# A nanobody against a pyridoxamine 5'-phosphate oxidase domain protein

The starting design was a nanobody lying across a helix and a neighbouring strand and loop of its target, a pyridoxamine 5'-phosphate oxidase N-terminal domain-containing protein from the bacterial candidate phyla. All structures were computed, and every effect on binding reflects a prediction model's judgement of the interface, with nothing measured.

Target sequence: MDQKVLEFLRKERVCSLTTLLKDGTPHSAAMHFSHLGSPLAFYFSADKAGSKCEDLLDGIPKKAAVVVGFSEEEWITLQMEGKIQVVSDPQAVAEIKKIHYVKNPSSKEFESDPGTIFLEFTPTWWRYTDFNINPPTIVSSKNG

Starting nanobody, numbered sequentially along the chain: EVQLVESGGGLVQAGGSLRLSCVASGIDIELHYMAWYRQPPGNERDWVATILDDKIDYADSVKGRFTVSRDNAKNTLYLQMNSLEPEDTATYYCWDLSYRIWGQGTLVTVSS

A model of the two together, with the target as the first chain:
């Protein structure tokens, strides 16, 4: 993972997460995120009753998309396609909580709610664009 | 296949030291989020320490006595255990978050 992309992710706290409803309708929501850089993964705290989770509760990875960076102030964006799933491993949940709540302390208020789950998004493709440079700087994953 | 293999456990007297190794194969563990856990006889697994990049966090019960390190060239995570106490007796496991994989464990027995 390119260091400029990792630095961007450390600074950003909110993304747009798009999942598919059971009928195939795209559903987008603003989400606080956390991440690991190696291998690249993204984490979200969500309510299992929420629409974004409608087709995720069987634990099977589903198609999803994530965008980070849509502010007119920074002119940097990261576009991602991949798979999202509920994290069911208790050890993984415990460690992801440490990662996620350090970056997003406000999310910790919901830690004890019985509906709180964690989602893991694994990119299969991504593209980083920095429009502050002419021509724009573009860094991408290989299309797989 | 991704595998983690712990070694270095054994019988040691209280106050002694051991170094555990966790050798990874099938993945490169550089920069991975990894952890050491331990399972005392008849109990659940307890968290010991976590490493991400060069940042390490320890359980209060081992802080100051245990040290985690990673040798990327050998693809190995280490746990240096000093000033061992009988309550440190457990099977020690390493774990990788991204792959959700445990090693087989290595038994440490601390005699009084």
């Amino acid at each position: 993972m390119d260091q400029k992309v990792l630095e961007f992710l450390r600074k950003e706290r909110v993304c747009s997460l798009t999942t598919l409803l059971k009928d195939g309708t795209p559903h987008s929501a603003a989400m606080h995120f956390s991440h690991l850089g190696s291998p690249l993964a993204f984490y979200f705290s969500a309510d299992k009753a929420g629409s974004k989770c409608e087709d995720l509760l069987d634990g099977i990875p589903k198609k999803a998309a994530v965008v980070v960076g849509f502010s007119e102030e920074e002119w940097i964006t990261l576009q991602m396609e991949g798979k999202i799933q509920v994290v069911s491993d208790p050890q993984a949940v415990a460690e992801i909580k440490k990662i996620h709540y350090v970056k997003n302390p406000s999310s910790k208020e919901f830690e004890s709610d019985p509906g709180t789950i964690f989602l893991e998004f694994t990119p299969t493709w991504w593209r980083y664009t920095d429009f502050n440079i002419n021509p724009p700087t573009i860094v991408s994953s290989k299309n797989g | 296949e991704v595998q983690l293999v712990e070694s270095g456990g054994g019988l040691v007297q209280a106050g002694g030291s051991l170094r555990l190794s966790c050798v990874a194969s099938g993945i490169d563990i550089e920069l991975h989020y990894m952890a050491w856990y331990r399972q005392p006889p008849g109990n659940e697994r307890d968290w010991v320490a976590t490493i991400l990049d060069d940042k390490i966090d320890y359980a209060d019960s081992v802080k100051g006595r245990f040290t985690v390190s990673r040798d990327n060239a050998k693809n190995t995570l280490y746990l240096q255990m000093n000033s061992l106490e009988p309550e440190d007796t457990a099977t020690y496991y390493c774990w990788d978050l991204s792959y959700r994989i445990w090693g087989q464990g290595t038994l440490v027995t601390v005699s009084s």

The binder's Tyr33 and Leu97 covered a hydrophobic patch formed by target Leu36, Ile96 and Ile99. Binder Tyr33, Tyr37 and Thr50 hydrogen-bonded to Glu95 on the helix, and Trp95 and Trp102 rested near target Gln91. CDR1 touched the target loop at Ser38 and Pro39, while Arg100 of CDR3 formed a salt bridge with target Glu120.

## CDR2 and CDR3 at the edges of the patch

The first variant, with tyrosine in place of Leu52 and glutamate in place of Asp53, was predicted to bind better and became the template for further edits. Tyr52 kept leucine's contact with target Leu36 and added a hydrogen bond to the Gly37 backbone. Asp53 had lacked a stable partner, whereas the longer glutamate reached a salt bridge with target Arg10. Either gain could have mattered.

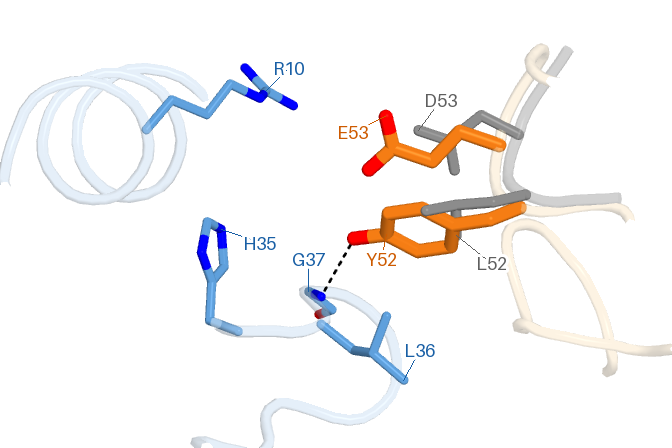
Tyrosine in place of Leu52 and glutamate in place of Asp53 (old side chains gray, new ones orange), with target Arg10, His35, Leu36 and Gly37 in blue. These views use one predicted model apiece and draw its polar contacts as dashes; the text follows the consensus of the predictions, so the two can differ.

With glutamine in place of Lys55 and tryptophan in place of Asp57, the modelled interface improved, and both edits were kept. Neither old residue had held a contact. Gln55 only grazed target Val102, but Trp57 lay against Lys98 and Ile99. A broad ring suits those long aliphatic side chains, making it the likelier contributor.

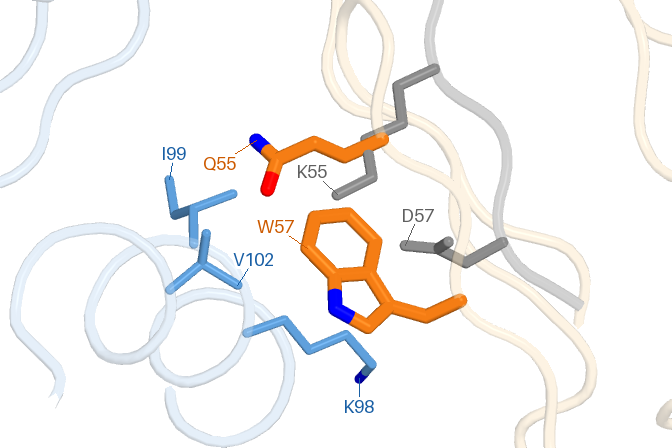
Tryptophan in place of Asp57 and glutamine in place of Lys55, beside target Lys98, Ile99 and Val102.

Asparagine in place of Thr50, methionine in place of Ser98 and phenylalanine in place of Tyr99 gave a much poorer predicted binder. Asn50 still bonded to target Glu95, but it and Trp57 both lost contact with Lys98. Met98 reached target Ala41 as well as Pro39, and Phe99 lost a faint touch on Pro39. The weakened grip on the helix may have outweighed methionine's extra reach.

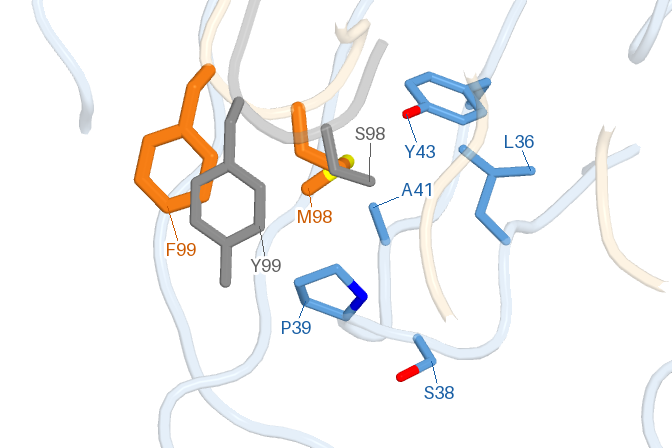
Methionine in place of Ser98 and phenylalanine in place of Tyr99, near target Leu36, Ser38, Pro39 and Ala41.

The next variant put proline in place of Trp95, aspartate in place of Tyr99 and glutamate in place of Arg100. It underperformed badly in silico and could not be placed reliably on the target. In the template, Trp95 covered target Gln91, Ala92 and Glu95, and Arg100 paired with Glu120. Removing that ring and bringing acids toward an acidic surface were both plausible causes.

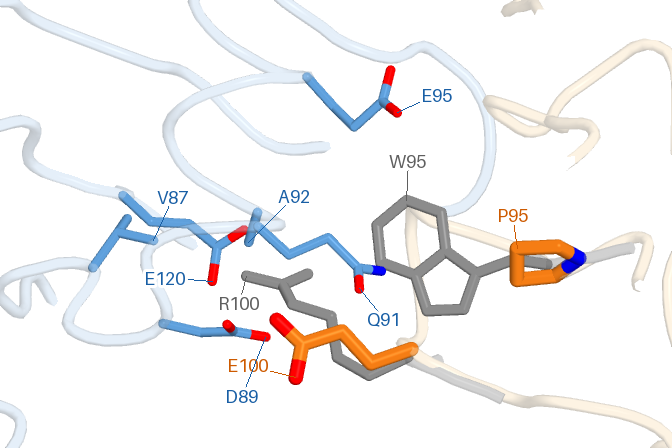
Glutamate in place of Arg100 and proline in place of Trp95, laid onto the earlier pose, with target Gln91, Ala92, Glu95 and Glu120.

## The hydrophobic patch and the loop beside it

Phenylalanine in place of Tyr33, together with tyrosine in place of Trp57, was predicted to be harmful. Phe33 kept the packing but could not make tyrosine's hydrogen bonds to target Glu95. Tyr57 held Lys98 and exchanged Ile99 for Val102. The cost could have come from the smaller ring at 57, or from leaving a bulky group beside Glu95 with no hydroxyl to offer.

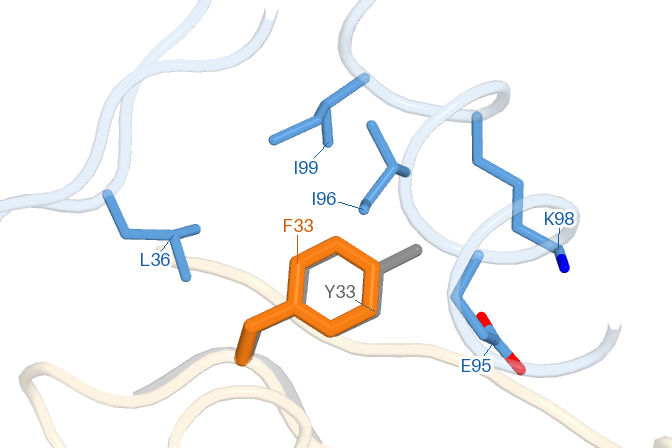
Phenylalanine in place of Tyr33, among target Leu36, Glu95, Ile96 and Ile99.

The modelled interface deteriorated sharply with isoleucine in place of Tyr52 and aspartate in place of Trp57. Ile52 lost the bond to target Gly37 and scarcely reached Leu36, while Asp57 gave up Lys98 and Ile99. CDR1 also loosened from target Ser38. Stripping both CDR2 rings probably left too little covering the patch.

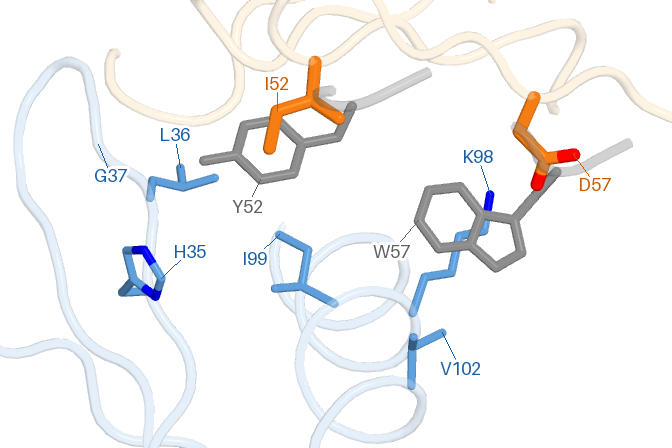
Isoleucine in place of Tyr52 and aspartate in place of Trp57, with target Leu36, Gly37, Lys98 and Ile99.

A variant with phenylalanine in place of Tyr52 and isoleucine in place of Leu97 was predicted to bind far worse. It had no dependable pose, so its contacts offered no explanation. Tyr52's hydroxyl was gone, and isoleucine, branching closer to the backbone, may have fitted poorly where leucine had met target Leu36, Ala92 and Ile96.

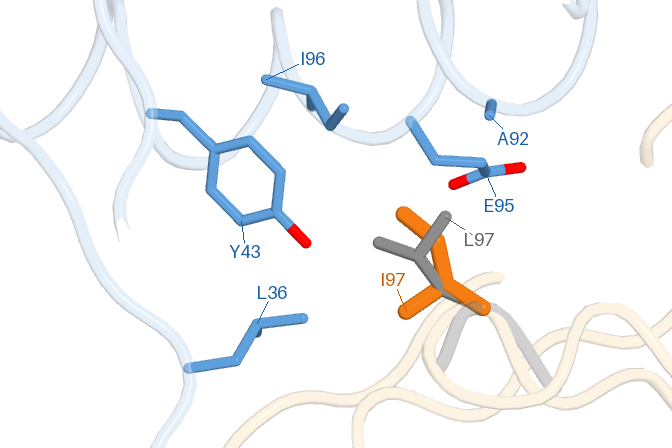
Isoleucine in place of Leu97, with target Leu36, Tyr43, Ala92 and Ile96.

Asparagine in place of His32, valine in place of Tyr33 and glycine in place of Ser98 outperformed the template in silico, and all were carried forward. Val33 gave up target Glu95 but kept Leu36 and Ile99. Asn32 retained the bond to the Ser38 backbone, and Gly98 only brushed Leu36 and Pro39. Although Tyr52 lost its bond to target Gly37, binder Leu31 gained a backbone bond there and reached Leu6, and the Asp28 backbone bonded to Ser38. Smaller side chains may have let CDR1 settle closer, and tyrosine's bonds to Glu95 proved dispensable in this combination.

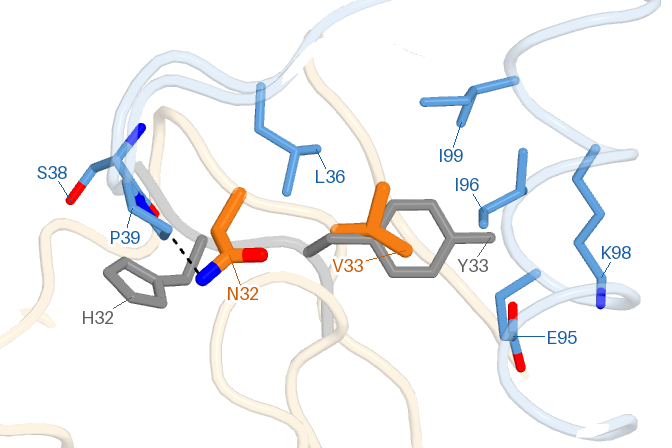
Valine in place of Tyr33 and asparagine in place of His32, near target Leu36, Ser38, Glu95 and Ile99.

## Around target Glu95 and Lys98

Leucine in place of Val33, glutamine in place of Thr50 and phenylalanine in place of Tyr99 made a poorer predicted binder. Leu33 traded target Leu36 for Glu95, and Gln50 bonded to Lys98 while abandoning Glu95. Phe99 touched Pro39 as tyrosine had, so suspicion fell on the other edits.

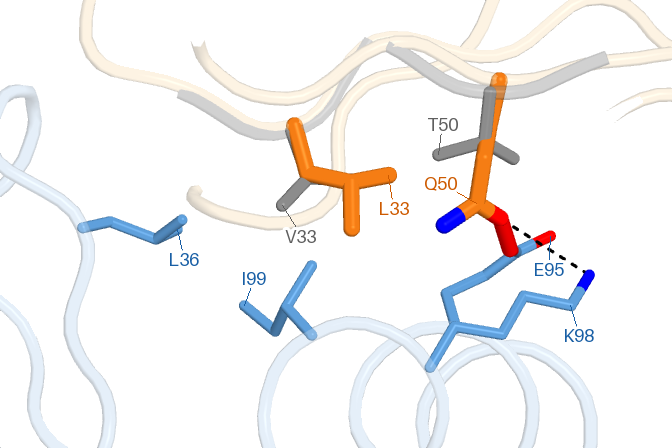
Leucine in place of Val33 and glutamine in place of Thr50, with target Leu36, Glu95, Lys98 and Ile99.

Threonine in place of Val33 and histidine in place of Thr50 were together predicted to be very harmful. His50 reproduced the old contacts with target Glu95 and Lys98, but both Thr33 and Trp57 lost Ile99. A hydroxyl probably suited the greasy patch less than valine's methyl, and histidine's bulk may have displaced its neighbours.

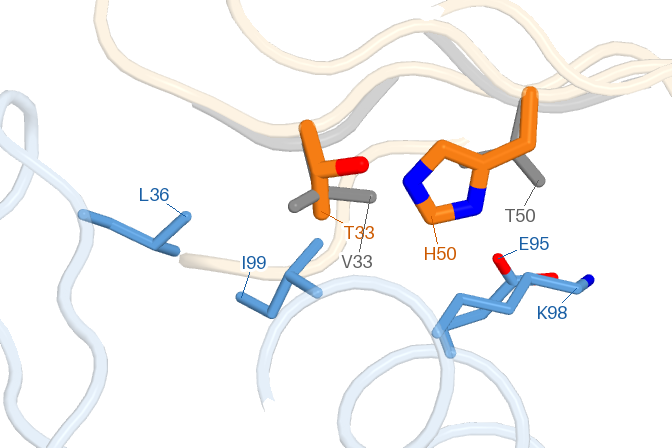
Histidine in place of Thr50 and threonine in place of Val33, facing target Leu36, Glu95, Lys98 and Ile99.

With aspartate in place of Thr50 and isoleucine in place of Gly98, predicted binding was far worse. Asp50 gained a salt bridge to target Lys98, but set a negative charge beside Glu95, where threonine had made a hydrogen bond. Ile98 pressed on target Leu36 and Pro39, and binder Asp28, Leu31 and Asn32 lost their bonds to Ser38. Repulsion, crowding of the loop, or both could account for this.

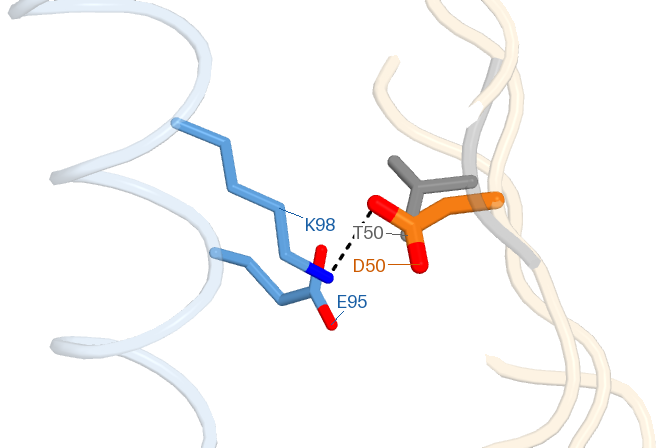
Aspartate in place of Thr50, with target Glu95 and Lys98.

## The Leu97 site and its surroundings

Methionine in place of Leu97 and leucine in place of Arg100 underperformed by a wide margin in silico. Met97 kept target Leu36, Tyr43 and Ile96, exchanging Ala92 for Glu95 and Ile99. Leu100 forfeited the salt bridge to Glu120 and merely skimmed Ala92. That was the clearer loss, though flexible methionine may also have fitted less snugly.

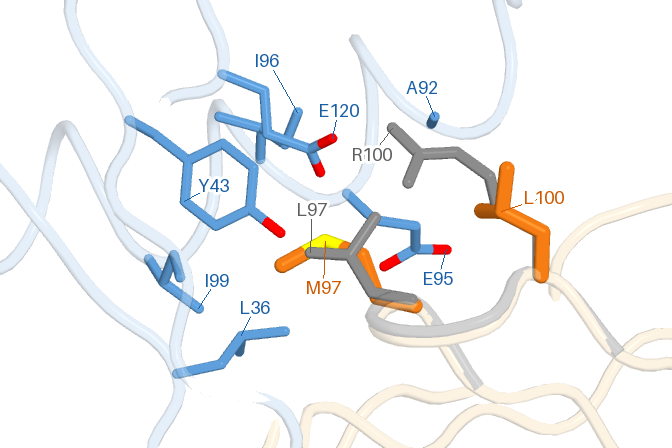
Methionine in place of Leu97 and leucine in place of Arg100, with target Leu36, Tyr43, Ala92, Ile96 and Glu120.

The modelled interface deteriorated with phenylalanine in place of Ile27 and arginine in place of Asn32. Phe27 lost a marginal contact with target Ser38, whereas Arg32 kept the backbone bond and added packing there. However, Asp28 let go of Ser38, and Leu97 left target Leu36 and Tyr43, suggesting that the larger residues disturbed the wider fit.

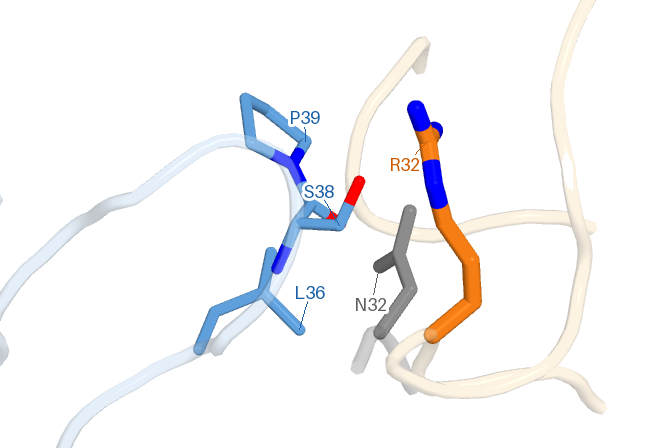
Arginine in place of Asn32, next to target Leu36, Ser38 and Pro39.

Methionine in place of Thr50, phenylalanine in place of Leu97 and alanine in place of Gly98 yielded a much poorer predicted binder, with no trustworthy pose. Every edit added bulk, and methionine could not replace threonine's bond to target Glu95. Overfilling was plausible, but no single edit could be blamed.

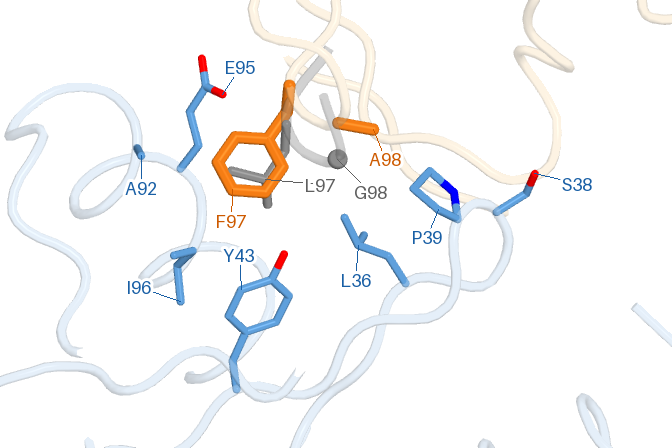
Phenylalanine in place of Leu97 and alanine in place of Gly98, with target Leu36, Pro39, Tyr43, Ala92 and Ile96.

Phenylalanine in place of Tyr52 and threonine in place of Gln55 were predicted to be harmless but no help, so the template stayed. Phe52 held target Leu36 and Ile99 without the bond that tyrosine by then made to the His35 backbone, and Thr55 lost Val102. The ring apparently mattered more than its hydroxyl. This pointed to Ile97 in the earlier Phe52 variant, although the template had since changed.

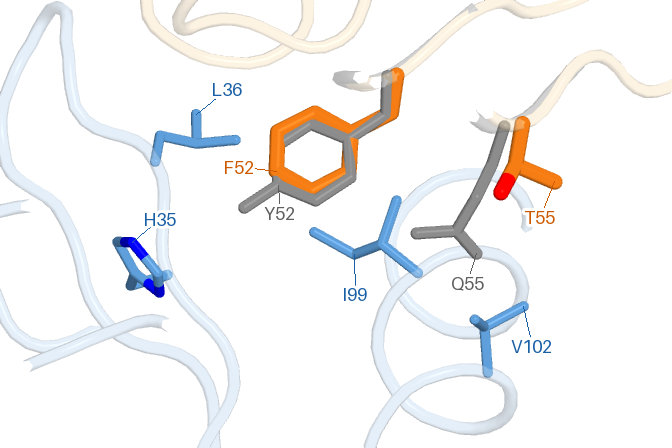
Phenylalanine in place of Tyr52 and threonine in place of Gln55, with target His35, Leu36, Ile99 and Val102.

A variant with isoleucine in place of Asp28, alanine in place of Tyr52 and tyrosine in place of Leu97 was predicted to bind much worse. Ile28 kept the backbone bond to target Ser38, but Ala52 lost His35 and Leu36 and hardly reached Ile99. Tyr97 retained leucine's partners and added Glu95, yet the pose shifted, perhaps because one site was emptied and another overfilled.

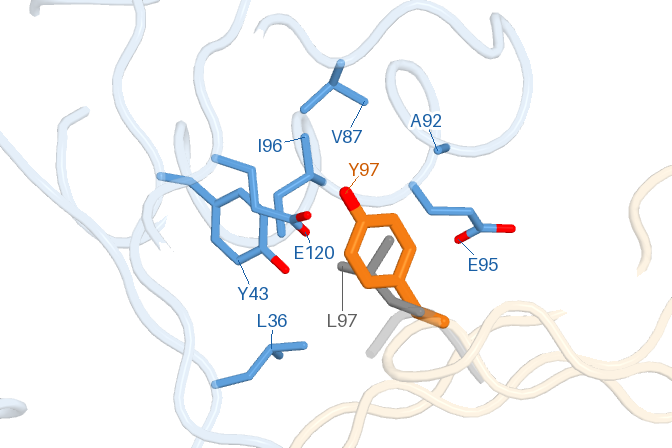
Tyrosine in place of Leu97, among target Leu36, Tyr43, Ala92, Glu95 and Ile96.

## The resulting interface

The best design carried Asn32, Val33, Tyr52, Glu53, Gln55, Trp57 and Gly98. It was predicted to bind far better than the start, with a confidently modelled interface.

Final nanobody: EVQLVESGGGLVQAGGSLRLSCVASGIDIELNVMAWYRQPPGNERDWVATIYEDQIWYADSVKGRFTVSRDNAKNTLYLQMNSLEPEDTATYYCWDLGYRIWGQGTLVTVSS

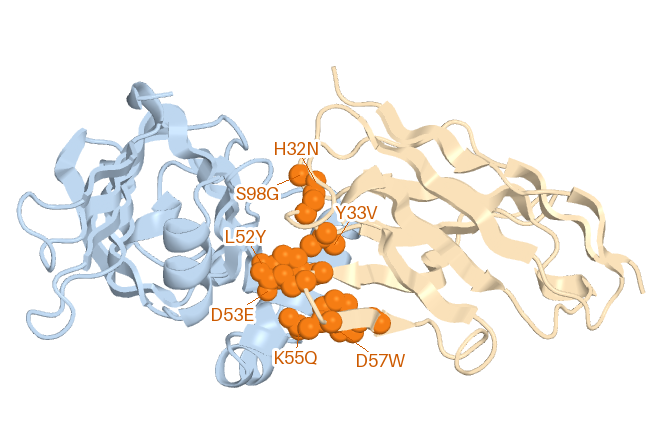
The whole final complex, with the target pale blue, the binder pale orange and side chains that differ from the start as orange spheres.

Since edits always came in groups, preferences at single positions remain inferences. The predictions favor nonpolar cover over target Leu36, Ile96 and Ile99, supplied by valine at binder position 33, leucine at 97, an aromatic ring at 52 and tryptophan at 57, which also spans Lys98 and Val102. Along the helix, they favor keeping Trp95, with Tyr37 and a small, neutral Thr50 bonding to target Glu95. Compact residues at binder positions 32 and 98 appear to let CDR1 bond to the backbone of target Gly37 and Ser38, while Glu53 and Arg100 complement target Arg10 and Glu120.

The predictions argue against acids near target Glu95 or Glu120, shrinking the CDR2 rings, and adding bulk at binder positions 50, 97 or 98. Every variant that replaced Thr50 or Leu97 was a poorer predicted binder, even when the new side chain touched more of the target.